The target is a Rap1a immunity protein domain-containing protein from Pseudoxanthomonas, possibly shown here as a single domain.

Target sequence: MLAAMTVVDGACALTVADYEAQRDSADPEVRIAQGIYLLGLGNGFTYANAALATGGQRPLYCAPPKLALNEDNYRRIIDEALRKAREDGRVRDEEPVELFLLIGLSRTFPCA

Starting nanobody (VHH) sequence: EVQLVESGGGLVQAGGSLRLSCVASGITSSKSSMAWYRQPPGNERDWVATIGPYGTLYADSVKGRFTVSRDNAKNTLYLQMNSLEPEDTATYYCWDDKNKIWGQGTLVTVSS

A model of the two together, with the target as the first chain:
Amino acid sequence: MLAAMTVVDGACALTVADYEAQRDSADPEVRIAQGIYLLGLGNGFTYANAALATGGQRPLYCAPPKLALNEDNYRRIIDEALRKAREDGRVRDEEPVELFLLIGLSRTFPCA
Amino acid sequence: EVQLVESGGGLVQAGGSLRLSCVASGITSSKSSMAWYRQPPGNERDWVATIGPYGTLYADSVKGRFTVSRDNAKNTLYLQMNSLEPEDTATYYCWDDKNKIWGQGTLVTVSS
Repeated sequence: MLAAMTVVDGACALTVADYEAQRDSADPEVRIAQGIYLLGLGNGFTYANAALATGGQRPLYCAPPKLALNEDNYRRIIDEALRKAREDGRVRDEEPVELFLLIGLSRTFPCA
Repeated sequence: EVQLVESGGGLVQAGGSLRLSCVASGITSSKSSMAWYRQPPGNERDWVATIGPYGTLYADSVKGRFTVSRDNAKNTLYLQMNSLEPEDTATYYCWDDKNKIWGQGTLVTVSS
């Protein structure tokens, strides 16, 4: 039960609602902490892509050479992915924003 | 056959401005991204800015000083460079993500 509560407490997930509240916070420390999280998340996807490519597998998205995204870039990618999903009526406040970063990266940097 | 041709490079004093153009011959799409890269003398090619359907992304070193834009009717990508510094000296390259091609480059030299 404790392990299940730890997973449910969402140390590994940031909801759309939480993301937007943090992004729009008047407190710069909240915005900085979110930026650090997003940079780590985006770097994680970058290394996962590199590992897939090295193993001869299809990557999650196809970054152009020497791409070096910062946290503001990741925010813009997330925000556009959310905007498009809202146009389709398919966003729920409880969904993990990490999914929308991956969707956004895939649309921004498509493979073939 | 798609080709990218950059223009607008030259010699400018520090603090000055330049506007680079990249004309694409052939099919480009507003649904795909285009980008500017630069290669300082004796160094590797670095990412500068990207524009796509989601908006614009900028490297930290140029944010606030450079603006990327595109005119889809003219198949032209622009880079407005303001407050130029000697460290901006480089050959600037256009990149088209759909076709995975580079332009020939245009040299920008910023003198102190």

The site comprises a loop spanning P64 to N70, a helical face bearing D72, N73, R76, I77, E80 and R83, and a segment from R107 to P110. Numbering runs sequentially along each chain. All structures and binding outcomes here are predicted rather than measured.

Initially, the binder's framework residues Y37, E44 and W47, with W95 and W102 of CDR3, meet the target loop. Its D60 and K63 engage target N70 and D72, while CDR2 lies along the helix.

The first variant, Y54R in CDR2, is far less likely to bind than the starting design, by the model. The tyrosine rests against target E80. Arginine could in principle pair with that acid, but the variant has no reliable placement from which to read contacts.

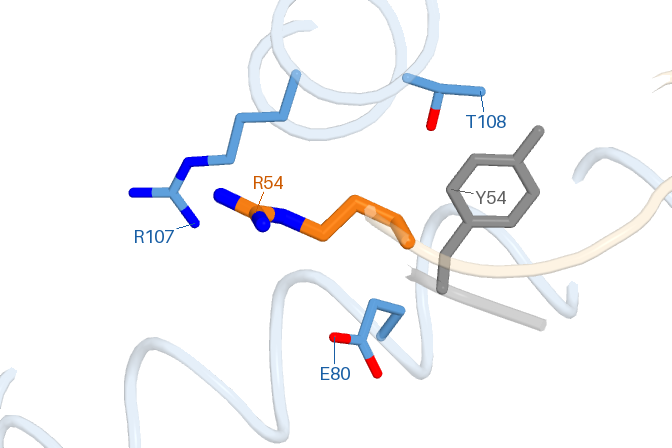
Y54R near target E80, R107 and T108, with the old side chain gray, the new one orange and target residues blue. Throughout, dashed lines are the polar contacts of just the one model drawn; the discussion ignores those that don't recur across predictions.

L57I, also in CDR2, lowers the predicted likelihood of binding. The leucine lies against target N73, R76 and I77, whereas the isoleucine variant cannot be positioned with confidence. Branching closer to the backbone may suit this surface poorly.

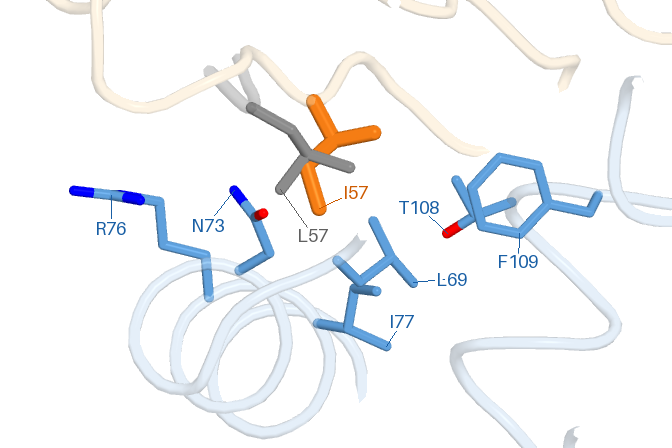
L57I with target N73, R76, I77 and F109.

With G55L in CDR2, the model rates binding more likely. Glycine makes no consistent contact, while leucine reaches target I77 and E80, plausibly covering nonpolar surface on the helix. This becomes the working design.

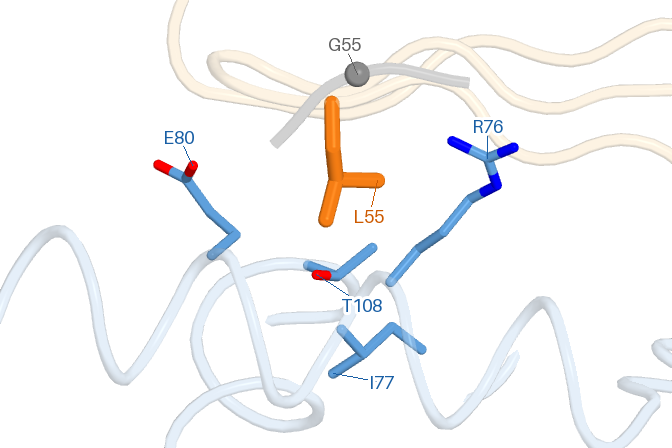
G55L with target R76, I77, E80 and T108.

Combining S33D in CDR1 with K100A in CDR3 makes binding much less likely in the model. The serine's hydrogen bond to the backbone of target T108 gives way to an aspartate resting on F109. Neither residue at binder position 100 contacts the target steadily. The lost bond is a plausible cause, although this variant cannot separate the mutations.

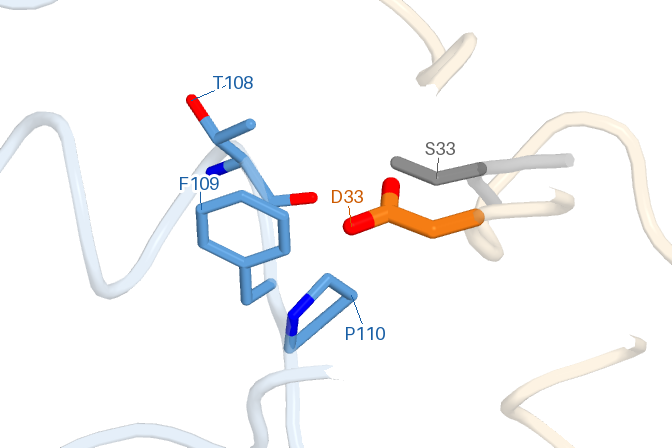
S33D with target T108, F109 and P110.

S33T leaves predicted binding essentially unchanged. Threonine retains a hydroxyl and the bond to the target's T108 backbone, and its extra methyl brings no evident benefit. The working design keeps serine.

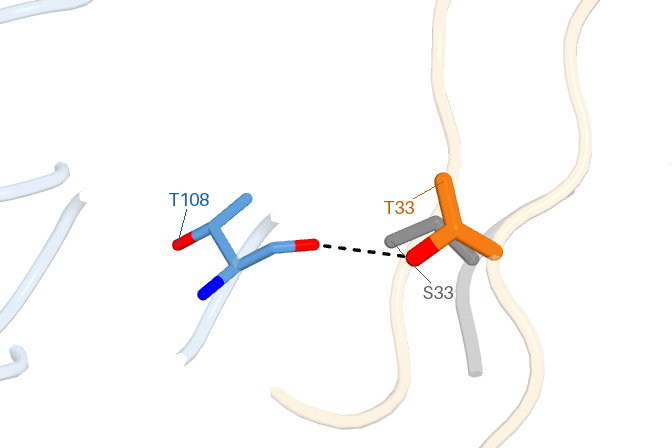
S33T with target T108.

The CDR2 pair G52N and Y54R is more likely to bind, by the model, and both mutations are carried forward. N52 grazes target T108, where glycine had no stable contact. R54 lies against target E80 as tyrosine did and adds a salt bridge to it, despite the nearby positive charge of target R83. Binder L55 also extends to target R76 and T108. Since Y54R alone fared badly in the starting design, its effect appears to depend on its neighbours, and neither mutation can take sole credit.

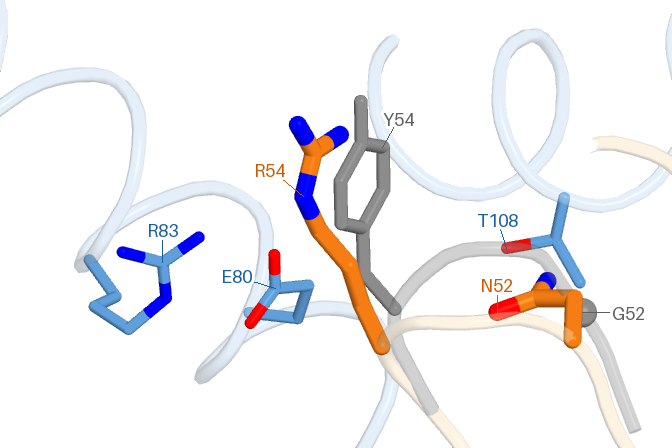
Y54R and G52N with target E80, R83 and T108.

On its own, S33D sharply reduces the modelled chance of binding. The hydrogen bond to the target's T108 backbone disappears, and aspartate only brushes T108 and P110. A carboxylate probably cannot replace a hydroxyl as a donor here, and this mutation can do the damage without K100A.

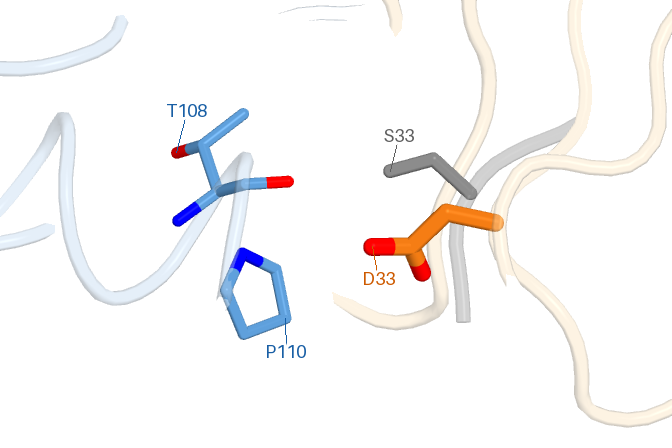
S33D with target T108 and P110.

D97N in CDR3 is about as likely to bind as the working design, according to the model. Aspartate only skims target P64 and P110, whereas asparagine settles against P64 and hydrogen-bonds to the backbone of target C62. The added contacts bring no clear gain, so D97 stays.

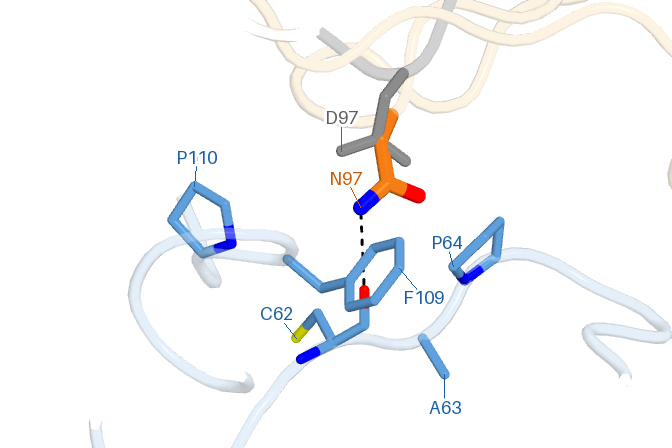
D97N with target C62, P64 and P110.

The prediction hardly moves for K31L in CDR1. Neither side chain engages the target consistently. Binder L55 loses touch with target R76 and T108, suggesting that those additional contacts are dispensable. The mutation is not retained.

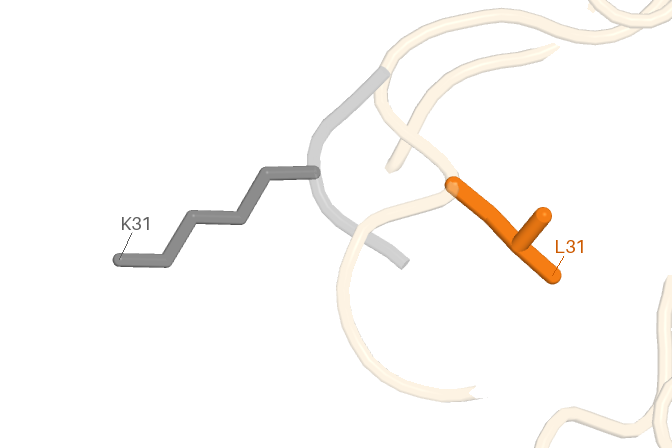
K31L, with the old binder overlaid on the new pose and no target residue near enough to draw.

S33H yields a variant that the model considers far less likely to bind. Histidine preserves the bond to the target's T108 backbone and adds contact with T108 and P110, so the contacts alone do not explain the drop. Together with the other substitutions here, it suggests that this position needs a small side chain as well as a hydrogen-bond donor.

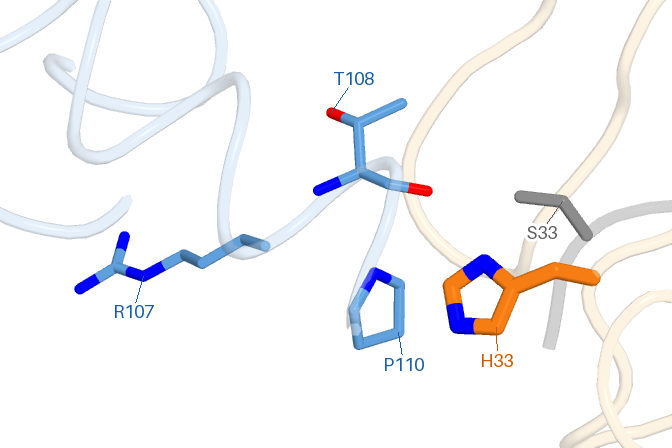
S33H with target R107, T108 and P110.

After L55H, predicted binding is much less likely. Leucine spans target R76, I77, E80 and T108. Histidine keeps the last two and hydrogen-bonds to T108, but gives up R76 and I77. The polar bond apparently cannot replace hydrophobic contact with I77.

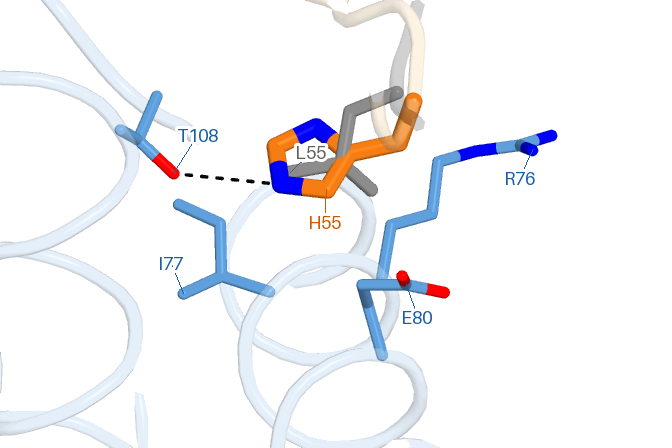
L55H with target R76, I77, E80 and T108.

S33K together with T56L in CDR2 causes a large fall in the computed likelihood of binding. Beforehand, S33 bonds to the target's T108 backbone and T56 lightly touches target R76; afterwards, no dependable arrangement of the complex emerges. A long lysine would conflict with the apparent size limit at position 33, but either mutation could be responsible.

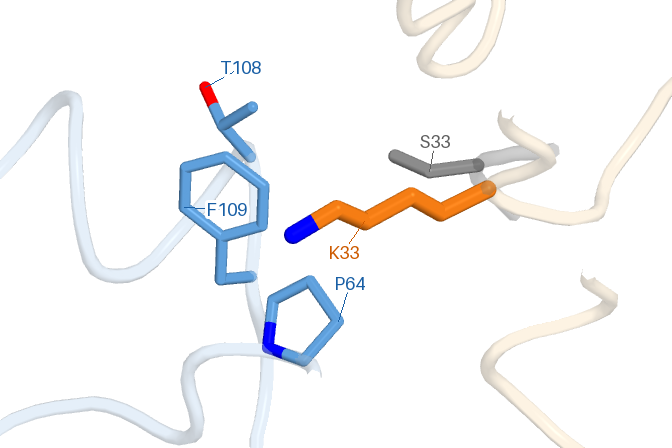
S33K with target P64, T108 and F109, the variant overlaid on the earlier design's pose.

Y58G in CDR2 makes little difference to the model's assessment. The hydrogen bond to target N73 comes from the binder's backbone and survives removal of the ring, which probably explains the tolerance. Binder L55 again loses target R76 and T108. Tyrosine remains in the working design.

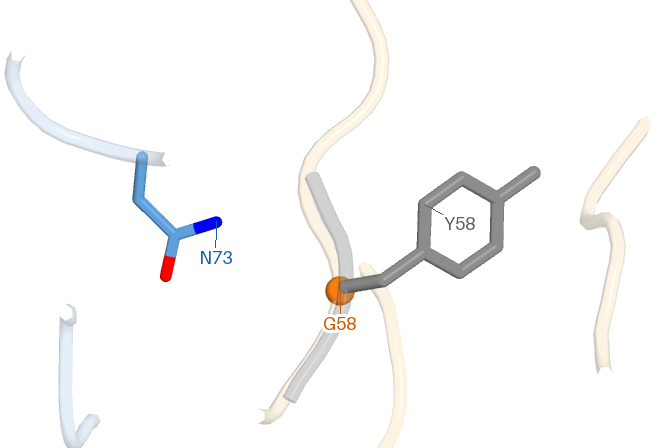
Y58G with target N73.

By the model, R54L is far less likely to bind. Leucine still touches target E80 but cannot form the salt bridge. Binder L55 also loses target R76 and T108, and binder W102 leaves target P65. Arginine seems better suited to this charged end of the helix in the current loop, although the wider shifts prevent blaming the salt bridge alone.

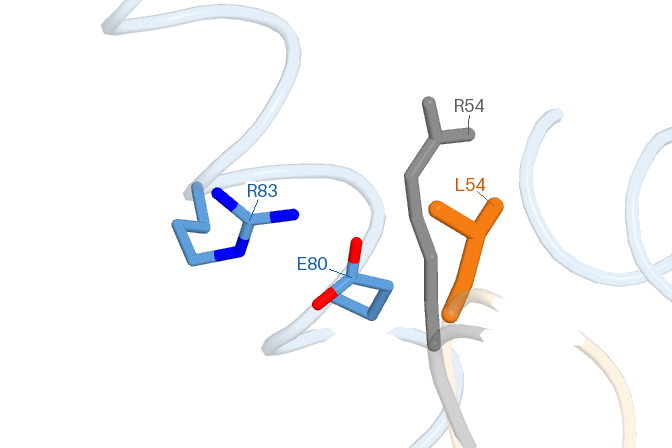
R54L with target E80 and R83.

L55N likewise leaves binding much less likely in the prediction. Asparagine trades all of leucine's packing for a hydrogen bond to target T108. Binder T56 gains hydrogen bonds to target R76, but R54 loses its salt bridge and L57 its contact with R76. As with histidine, a polar side chain appears to be a poor match for the surface around target I77.

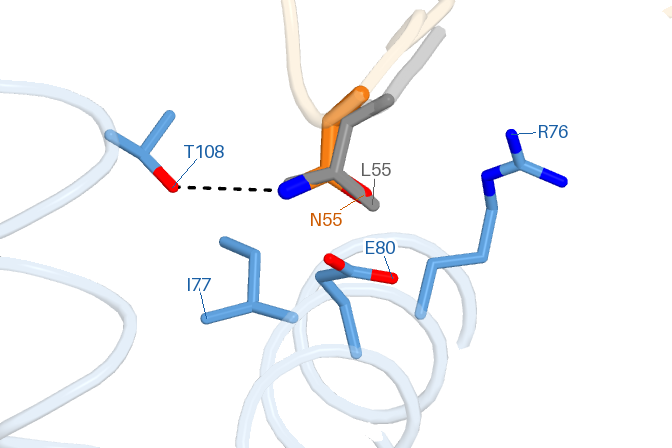
L55N with target R76, I77, E80 and T108.

P53G in CDR2 makes the binder more likely to bind, by the model, and is kept. Neither proline nor glycine contacts the target steadily, but the neighbours rearrange. Binder T56 gains backbone and side-chain hydrogen bonds to target R76. Binder R54 leaves target E80, losing the salt bridge, and lies against R83 despite their like charges, while W102 loses target P65. Removing proline's constraint may let the loop fit the helix better, and the salt bridge is evidently not essential to the prediction.

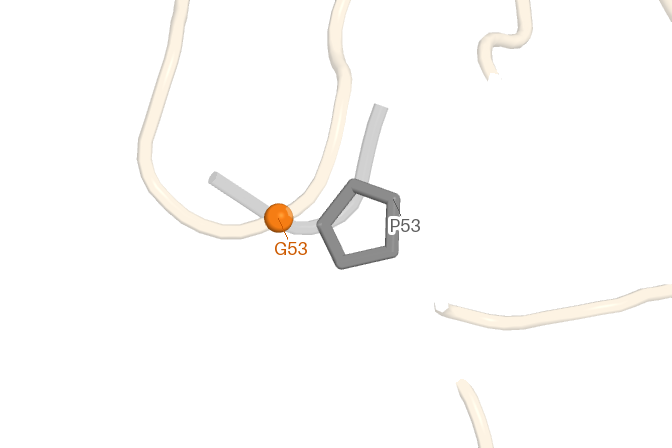
P53G, with no target residue near enough to draw.

The best design overall carries G52N, P53G, Y54R and G55L, all in CDR2. By the model it is far more likely to bind than the starting nanobody, and its interface is predicted with confidence.

Final sequence: EVQLVESGGGLVQAGGSLRLSCVASGITSSKSSMAWYRQPPGNERDWVATINGRLTLYADSVKGRFTVSRDNAKNTLYLQMNSLEPEDTATYYCWDDKNKIWGQGTLVTVSS

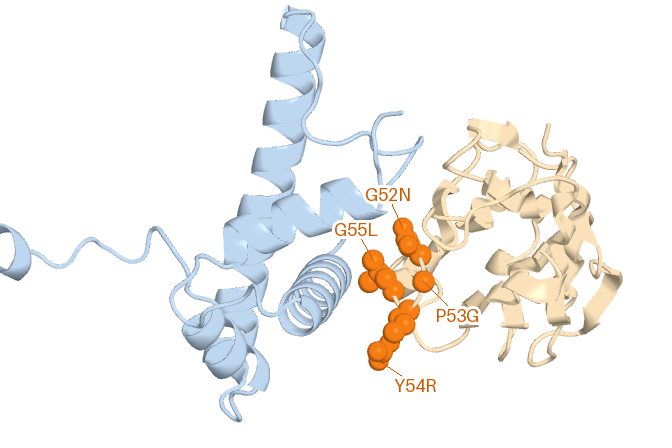
The final complex, with the target pale blue, the binder pale orange and side chains that differ from the start as orange spheres.

Against this target, the predictions favor leucines at binder positions 55 and 57, covering the helix around target I77, and a small hydroxyl side chain at 33 for the T108 backbone. They favor glycine over proline at 53, with T56 bonding to target R76, and arginine over leucine at 54 when N52 and L55 accompany it. Position 58 contributes through its backbone.

The remaining interface rests on binder residues that were never varied: aromatic Y37, W47 and W95 along the target loop, D60 at target N70, and E44 and K63 paired with target K66 and D72. The predictions argue against charged or bulky residues at 33, polar residues at 55 and isoleucine at 57, and against assuming that an extra hydrogen bond improves a design.